Designing a minibinder against non-histone chromosomal protein 6

The site on non-histone chromosomal protein 6 from Akanthomyces posed a mixed chemical problem. Aromatic side chains and a methionine lay among arginines and lysines, so a partner had to cover greasy surface while accommodating positive charge beside it. Every structure and outcome here was computed, with no measured affinity behind any of them.

Target sequence: MPKAAAAPKRGARVEKKRAKKDPNAPKRGLSAYMFFANEQRENVREENPGVSFGQVGKILGERWKALSEKQRIPYEAKAAADKKRYEDEKAAYNSS

Starting binder, a helical design of 93 residues: GEEEDDFEDIIEVIEALDAFLDRLENVDDLNEVMRLIRRVEDKLRRKLKNPGDFEVIVDMMMDDLEERGFSKEVREMIDGRLDLMIEELEEQQ

In silico complex, binder last:
């Protein structure tokens, strides 16, 4: 199981410079493309062992561009939901 | 539209970071490392609009740095600078 499949939150690198800022602060929402990239990154890496960060990004970009409008809808829905999640969490955080 | 603008900006960011990593492979002076970091930061500020996306991109890049065998000192310097940029973007929102 590849560790990077969990395209992880910043916490995986917290020891590098400083402790996380407020752990209760809400995380920003992701774009539709970034949901796609997170889902497909490990597939691309498995299919293309040893390629660089930039080459993985290029492949993912080409795959995103090849999707039909219909195929993008689930990722656009995830992005919209994540934006609403962020706005709701931000409002709750600021009102405390 | 707006989705296409975000996608193109993300690709440009990834390309800028990949070029930056390539330049770092020939550098063993921390002052020069910092100079290269500042240059890539200037490019990134013009293109980055979404700190959430940028944070994920940085995570992906840091995995590649470790695989390339960059020292912990250089990796921590890069990560720290890019974290500050993420915080700046969040404060501008």
């Amino acid at each position: 199981m590849p560790k990077a499949a969990a395209a992880p939150k910043r916490g995986a690198r917290v020891e590098k410079k400083r402790a996380k800022k407020d752990p209760n602060a809400p995380k920003r929402g992701l774009s539709a493309y970034m949901f796609f990239a997170n889902e497909q990154r490990e597939n691309v890496r498995e299919e293309n062992p040893g390629v660089s960060f930039g080459q993985v990004g290029k492949i993912l970009g080409e795959r995103w561009k090849a999707l039909s409008e219909k195929q993008r809808i689930p990722y656009e829905a995830k992005a919209a939901a994540d934006k609403k999640r962020y706005e709701d969490e931000k409002a709750a955080y600021n009102s405390s | 539209g707006e989705e296409e603008d975000d996608f193109e900006d993300i690709i440009e960011v990834i390309e800028a970071l990949d070029a930056f990593l390539d330049r770092l492979e020939n550098v063993d002076d921390l002052n020069e490392v910092m100079r290269l970091i500042r240059r890539v930061e200037d490019k990134l500020r013009r293109k980055l609009k979404n700190p959430g996306d940028f944070e994920v991109i940085v995570d992906m890049m840091m995995d590649d740095l470790e695989e390339r065998g960059f020292s912990k000192e250089v990796r921590e310097m890069i990560d720290g600078r890019l974290d500050l940029m993420i915080e700046e973007l969040e404060e501008q929102q």

The binder's first and third helices met the target's Tyr33, Met34 and Phe53, while its loops reached Arg28 and Gly29. A script chose the substitutions, always in the binder, and each candidate was built on and compared with the best design so far, the incumbent.

The first candidate changed Met60 to Asp in the third helix, where methionine had rested against the target's Arg41 and Phe53. It was a better predicted binder and became the incumbent. The pose shifted, and Asp60 kept both contacts while forming salt bridges with the target's Arg10, Arg41 and Arg45. The binder's Asp63 and Glu67 gave up their bridges to Arg41 and Arg45. A carboxylate probably suited this cluster of arginines better than a neutral thioether.

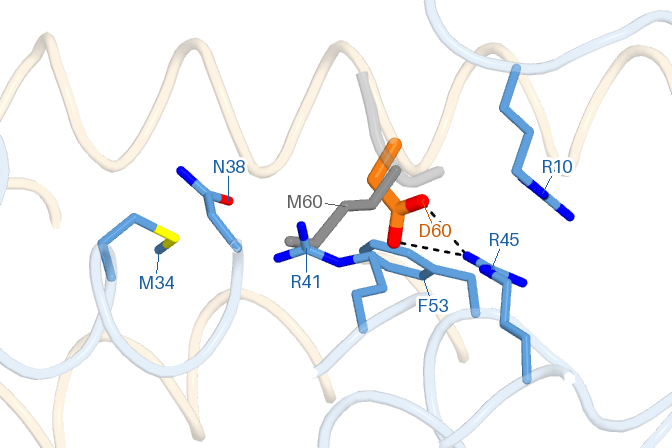
Met60 to Asp near target Arg10, Arg41, Arg45 and Phe53, with the old side chain gray, the new one orange and target residues blue. In every panel, a dashed line is a polar contact in that particular model; the text goes by what most predictions agree on, which may be fewer bonds.

Asp18 to Phe, Asn50 to Gly and Val56 to Leu came together. Asp18 and Asn50 had hydrogen-bonded to the target backbone at Gly54 and Gly29, respectively, and Val56 had touched target Leu30 and Met34. The result was a far poorer predicted binder. No reliable pose emerged, so lost hydrogen bonds could not be distinguished from crowding by larger side chains.

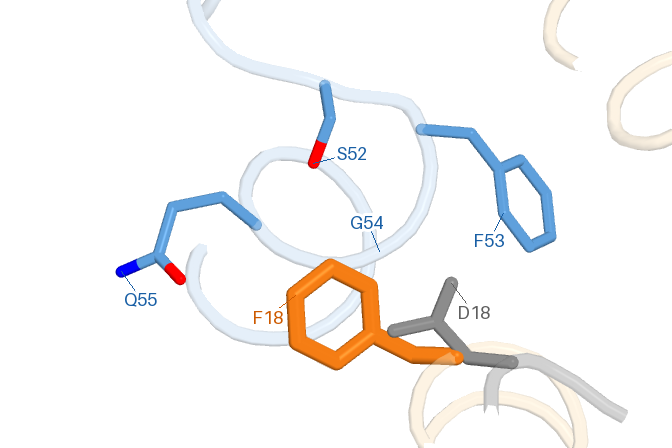
Asp18 to Phe beside target Ser52, Phe53, Gly54 and Gln55.

Asp60 to Pro replaced the acid that bridged target Arg10, Arg41 and Arg45. This candidate was a much poorer predicted binder. In a shifted pose, proline still touched Arg41 and Phe53 but could form no salt bridges. Both the missing charge and proline's tendency to disrupt a helix were plausible causes.

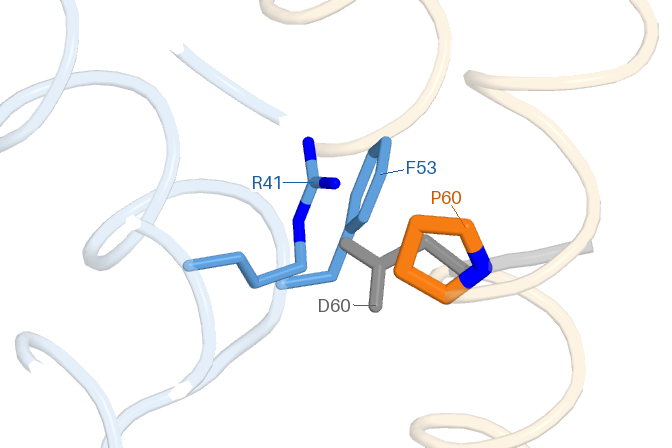
Asp60 to Pro near target Arg41 and Phe53, with the old binder laid onto the new pose.

Another candidate combined Ile10 to Thr, Ile11 to Met and Gly52 to Ser. Ile10 had lain against target Tyr33 and Met34. Ile11 had only grazed Tyr33, Gly57 and Gly61, and Gly52 had scarcely reached the target's Arg28 loop. A better predicted binder resulted, and all three substitutions were carried forward.

Thr10 retained Tyr33, Met11 settled against Tyr33 and Gly61, and Ser52 hydrogen-bonded to the Arg28 backbone. As the pose moved, target Arg10 left the binder's Asp60 and paired with Asp59 and Asp79. Methionine's flexible reach and serine's new bond may both have helped, but neither was tested alone.

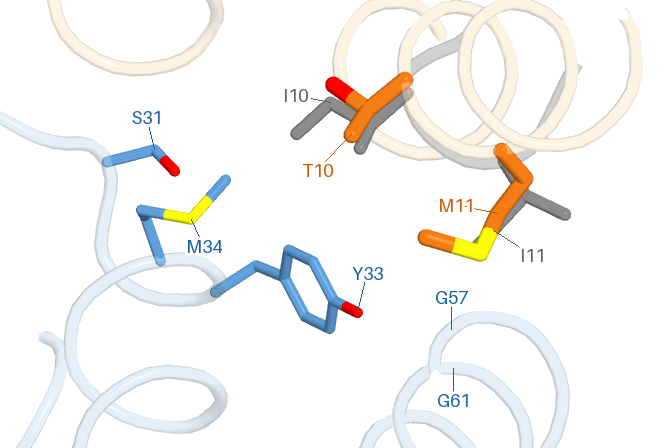
Ile11 to Met and Ile10 to Thr near target Tyr33, Met34, Gly57 and Gly61.

Asp18 to Gly, Ile57 to Leu and Met61 to Leu followed. Asp18 had bonded to target Gly54, Ile57 had touched Met34 and Phe53, and Met61 had touched Phe53. The candidate was a comparable predicted binder, and the incumbent stayed. Gly18 made little contact, Leu57 kept only Met34, and Leu61 still met Phe53. Retaining hydrophobic side chains in the third helix may have been enough.

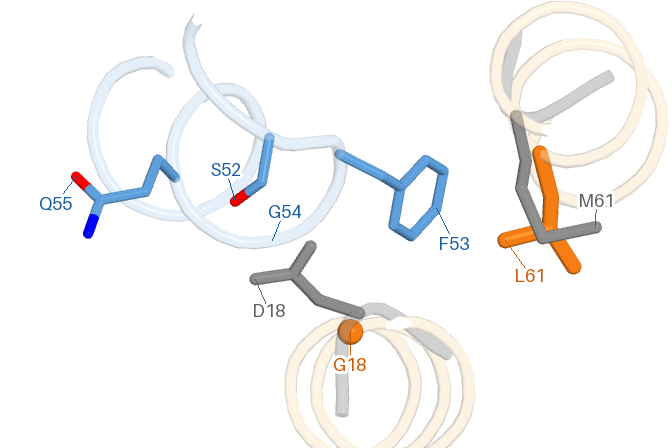
Asp18 to Gly and Met61 to Leu around target Phe53 and Gly54.

Leu21 to Glu altered a first-helix residue that just brushed target Phe53. The design was neither a better nor a poorer predicted binder. Glu21 only skimmed Ser52 and Phe53, and the binder's Ile14 lost contact with Phe53. Position 21 seemed peripheral enough to accept a charge.

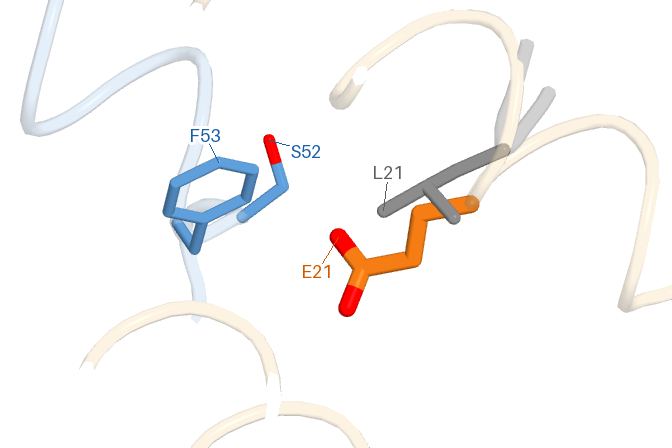
Leu21 to Glu beside target Ser52 and Phe53.

Glu3 to Thr and Leu84 to Ala, at positions with no lasting target contact, accompanied Asp18 to Gly, which removed the side chain bonded to target Gly54. This was about as good a predicted binder as the incumbent. Thr3 and Ala84 stayed clear of the target, and Gly18 hardly touched it. The Gly54 hydrogen bond again appeared dispensable.

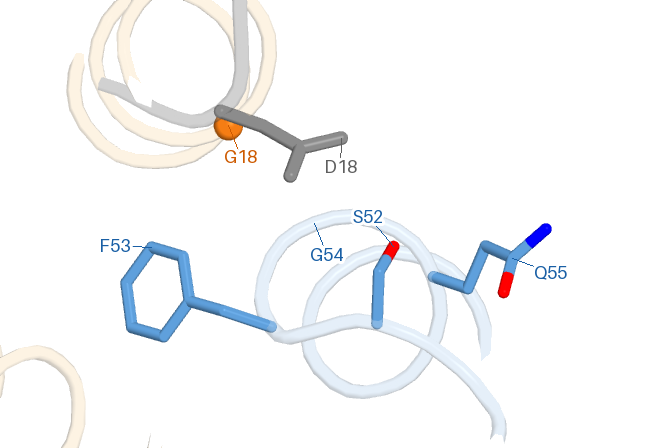
Asp18 to Gly beside target Phe53 and Gly54.

Met11 to Ile, Ile14 to Leu and Asp60 to Glu were tried together. Met11 had covered target Tyr33 and Gly61, Ile14 had met Phe53 and Gly57, and Asp60 had bridged Arg41 and Arg45. The combination was a poorer predicted binder. Leu14 and Glu60 preserved their predecessors' contacts, but Ile11 only grazed Gly57 and Gly61, and the pose shifted. Shorter reach at position 11 was a reasonable suspect, though the other changes could have contributed.

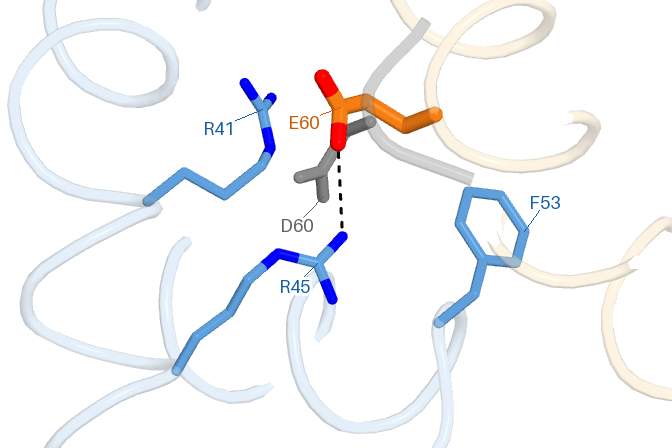
Asp60 to Glu near target Arg41, Arg45 and Phe53.

Leu21 to Glu returned with Lys49 to Glu and Leu84 to Ala. Leu21 had brushed target Phe53, the Lys49 backbone had bonded to target Arg28, and Leu84 had no steady partner. The outcome was a similar predicted binder. Glu49 kept the backbone bond and Ala84 remained out of contact. In a shifted pose, Glu21 lay against Phe53 while the binder's Ile14 and Ile57 left it, suggesting some latitude in how the ring was covered.

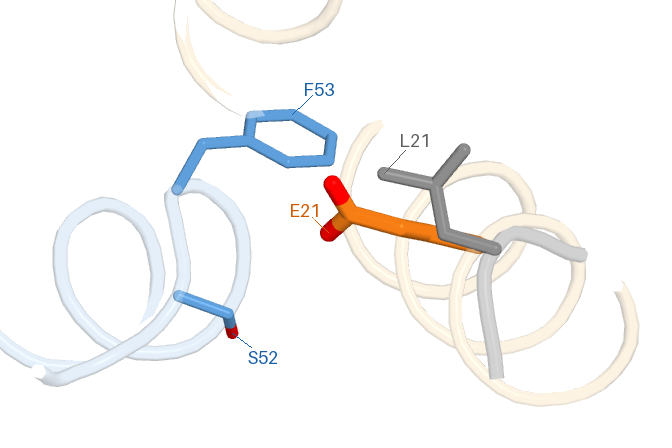
Leu21 to Glu near target Ser52 and Phe53, with the old binder laid onto the new pose.

Met61 to Leu, on its own, changed a side chain resting on target Phe53. The candidate was an essentially equivalent predicted binder. Leu61 held the same contact, and the binder's Leu21 also reached the ring. Either hydrophobic side chain apparently served.

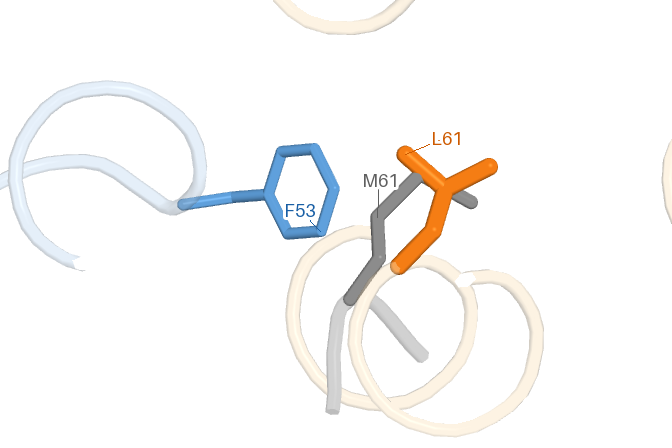
Met61 to Leu against target Phe53.

Asp18 to Asn put an amide in place of the acid bonded to target Gly54. It left the design a comparable predicted binder. Asn18 touched Gly54 without the hydrogen bond, so neither that bond nor the charge seemed necessary. The pose shifted, and the binder's Asp59 and Asp79 exchanged target Arg10 for Arg18.

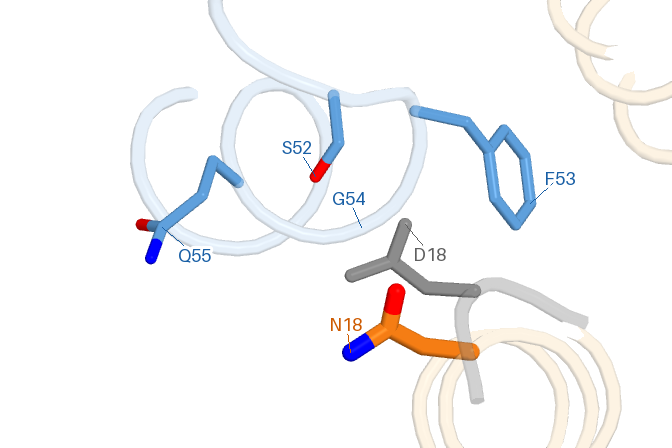
Asp18 to Asn beside target Phe53, Gly54 and Gln55.

Asn50 to Asp, Ile57 to Gln and Gly80 to Ile formed the next candidate. Asn50 had touched target Arg28 and bonded to the Gly29 backbone, Ile57 had met Met34 and Phe53, and Gly80 had no steady contact. This was a poorer predicted binder. Asp50 nearly lost the loop, Gln57 kept only Met34, and Ile80 reached target Lys17. Aspartate lacks asparagine's side-chain hydrogen-bond donor, and glutamine brought polarity to a greasy patch; either might have explained the decline.

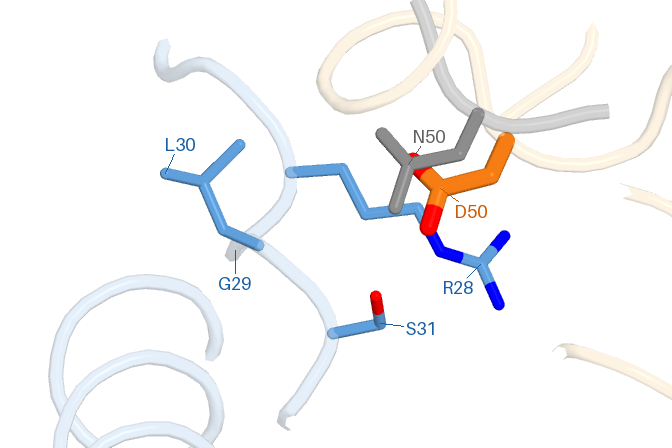
Asn50 to Asp beside target Arg28, Gly29, Leu30 and Ser31.

Asp18 to Gln was joined by Asp59 to Met and Glu76 to Ile. Asp18 had bonded to target Gly54, Asp59 had bridged target Arg10, and Glu76 had no regular partner. The candidate was much the same as a predicted binder. Gln18 preserved the hydrogen bond, Met59 only brushed target Arg13, and Ile76 stayed out of contact. The Asp59 salt bridge appeared to contribute little.

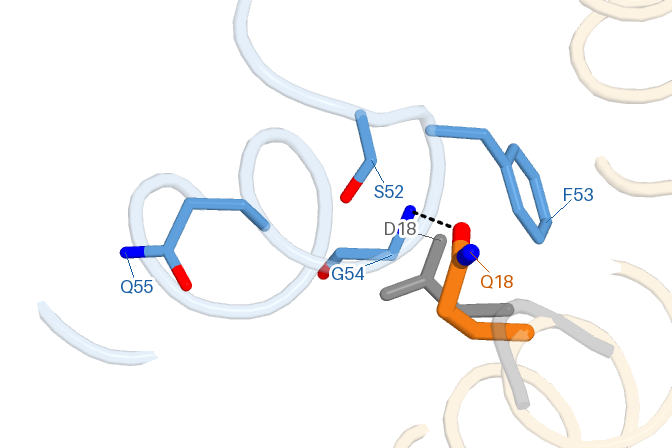
Asp18 to Gln beside target Phe53, Gly54 and Gln55.

Met11 to Tyr, Met61 to Ile and Gln93 to Asn were combined. Met11 had lain on target Tyr33 and Gly61, Met61 on Phe53, and the terminal Gln93 had bonded to Arg28. They gave a far poorer predicted binder. Ile61 still met Phe53 and Asn93 bonded to Arg28 through backbone, but Tyr11 touched target Lys58 instead of methionine's partners. The binder's Ile14 and Leu17 also lost contacts with Gly57 and Phe53, respectively. A bulky ring may have unseated the first helix, although its effect was not isolated.

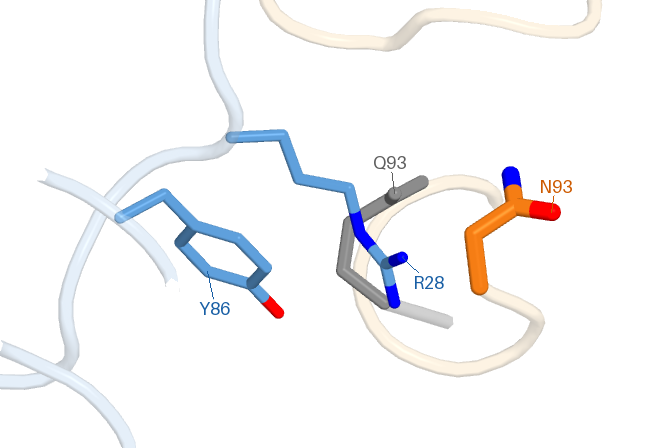
Gln93 to Asn near target Arg28 and Tyr86.

Glu91 to Ala shortened a fourth-helix side chain that leaned on target Lys21. As a predicted binder, the design was on a par with the incumbent. Ala91 made no lasting contact, and salt bridges elsewhere rearranged. The Lys21 contact was probably incidental.

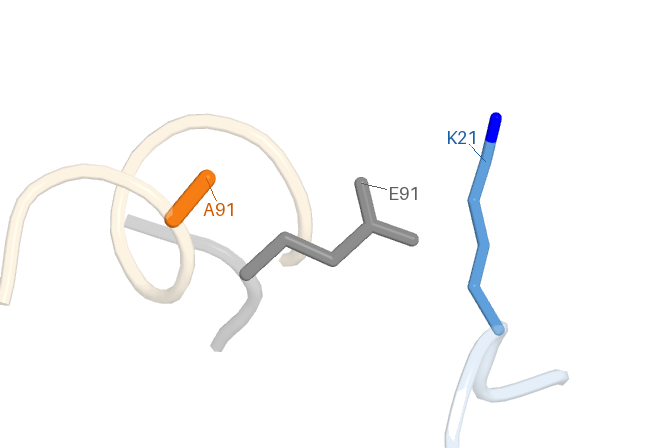
Glu91 to Ala near target Lys21.

Asp18 to Gly came next with Val56 to Gln and Ile57 to Glu. Asp18 had bonded to target Gly54, Val56 and Ile57 had both covered Met34, and Ile57 had also met Phe53. The candidate was a much poorer predicted binder. Gln56 touched target Leu30 and bonded to Asn38, while Glu57 retained Met34 and bridged Arg41. However, the binder's Met11 lost Tyr33 and Ile14 lost Phe53. Since Gly18 had been tolerated before, the likelier cause was polarity at positions 56 and 57, where new bonds may not have repaid the cost of burying polar groups.

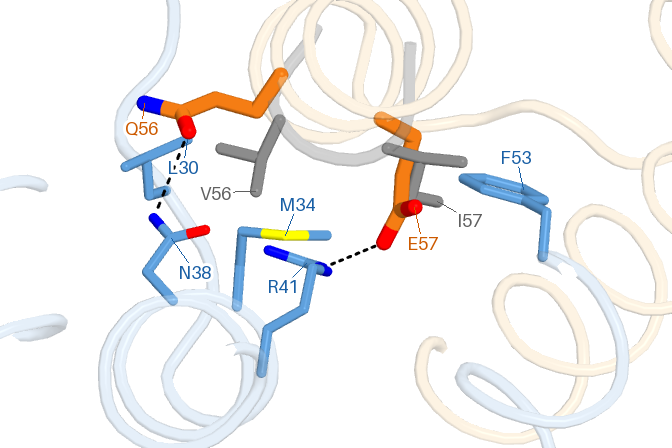
Val56 to Gln and Ile57 to Glu among target Leu30, Met34, Asn38, Arg41 and Phe53.

Phe7 to Tyr, Leu17 to Arg and Asp53 to Tyr were made together. Phe7 had nestled among target Tyr33, Gly61, Trp64 and Lys65, Leu17 had touched Phe53, and Asp53 had bonded to the side chain and backbone of target Ser31. A far poorer predicted binder emerged, with no dependable pose. A buried hydroxyl, a positive charge facing a basic target, or the lost Ser31 bonds could each have been responsible.

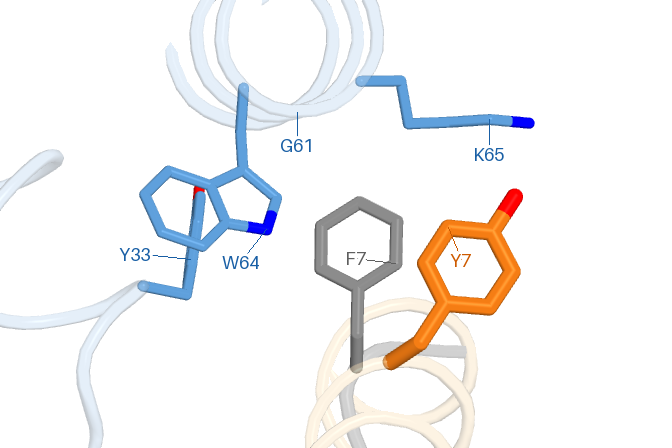
Phe7 to Tyr near target Tyr33, Gly61, Trp64 and Lys65, with the variant laid onto the earlier design's pose.

Lys49 to Glu, alone, reversed the charge of a loop residue whose backbone bonded to target Arg28. It was an equally good predicted binder, or nearly so. Glu49 kept the bond, which presumably depended little on the side chain.

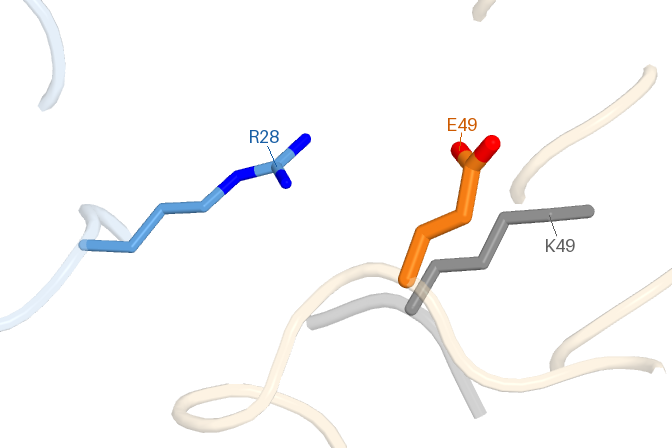
Lys49 to Glu beside target Arg28.

The best design overall carried Ile10 to Thr, Ile11 to Met, Gly52 to Ser and Met60 to Asp. It was a far better predicted binder than the starting design, with a confidently modelled interface.

Final sequence: GEEEDDFEDTMEVIEALDAFLDRLENVDDLNEVMRLIRRVEDKLRRKLKNPSDFEVIVDDMMDDLEERGFSKEVREMIDGRLDLMIEELEEQQ

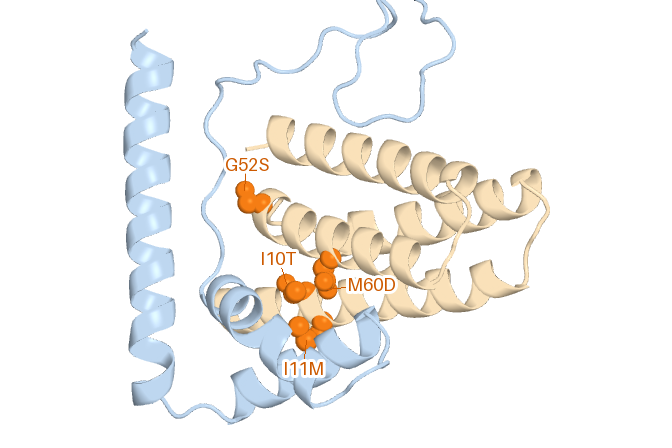
The final complex, with the target pale blue, the binder pale orange and side chains that differ from the start as orange spheres.

The predictions favored a hydrophobic center with a well-placed acid at its edge. On the binder, that meant Phe7 and Met11 against target Tyr33, nonpolar residues at 56 and 57 over Met34, and Ile14, Leu17 and methionine or leucine at 61 around Phe53. Asp60, facing the target's Arg41 and Arg45, was the only improvement traced to a single substitution. The favored design also held the target's stretch from Arg28 to Ser31 with hydrogen bonds from small polar residues, Asn50, Ser52 and Asp53, though their separate contributions remained unresolved.

Binder positions 18, 21, 49, 59 and 91 tolerated change, and salt bridges to target Arg10 came and went without tracking the outcome. The predictions argued against proline at 60 and, less certainly because the substitutions came in groups, against polar residues at 56 and 57, isoleucine or tyrosine at 11, and disturbing Phe7, Leu17 and Asp53 together.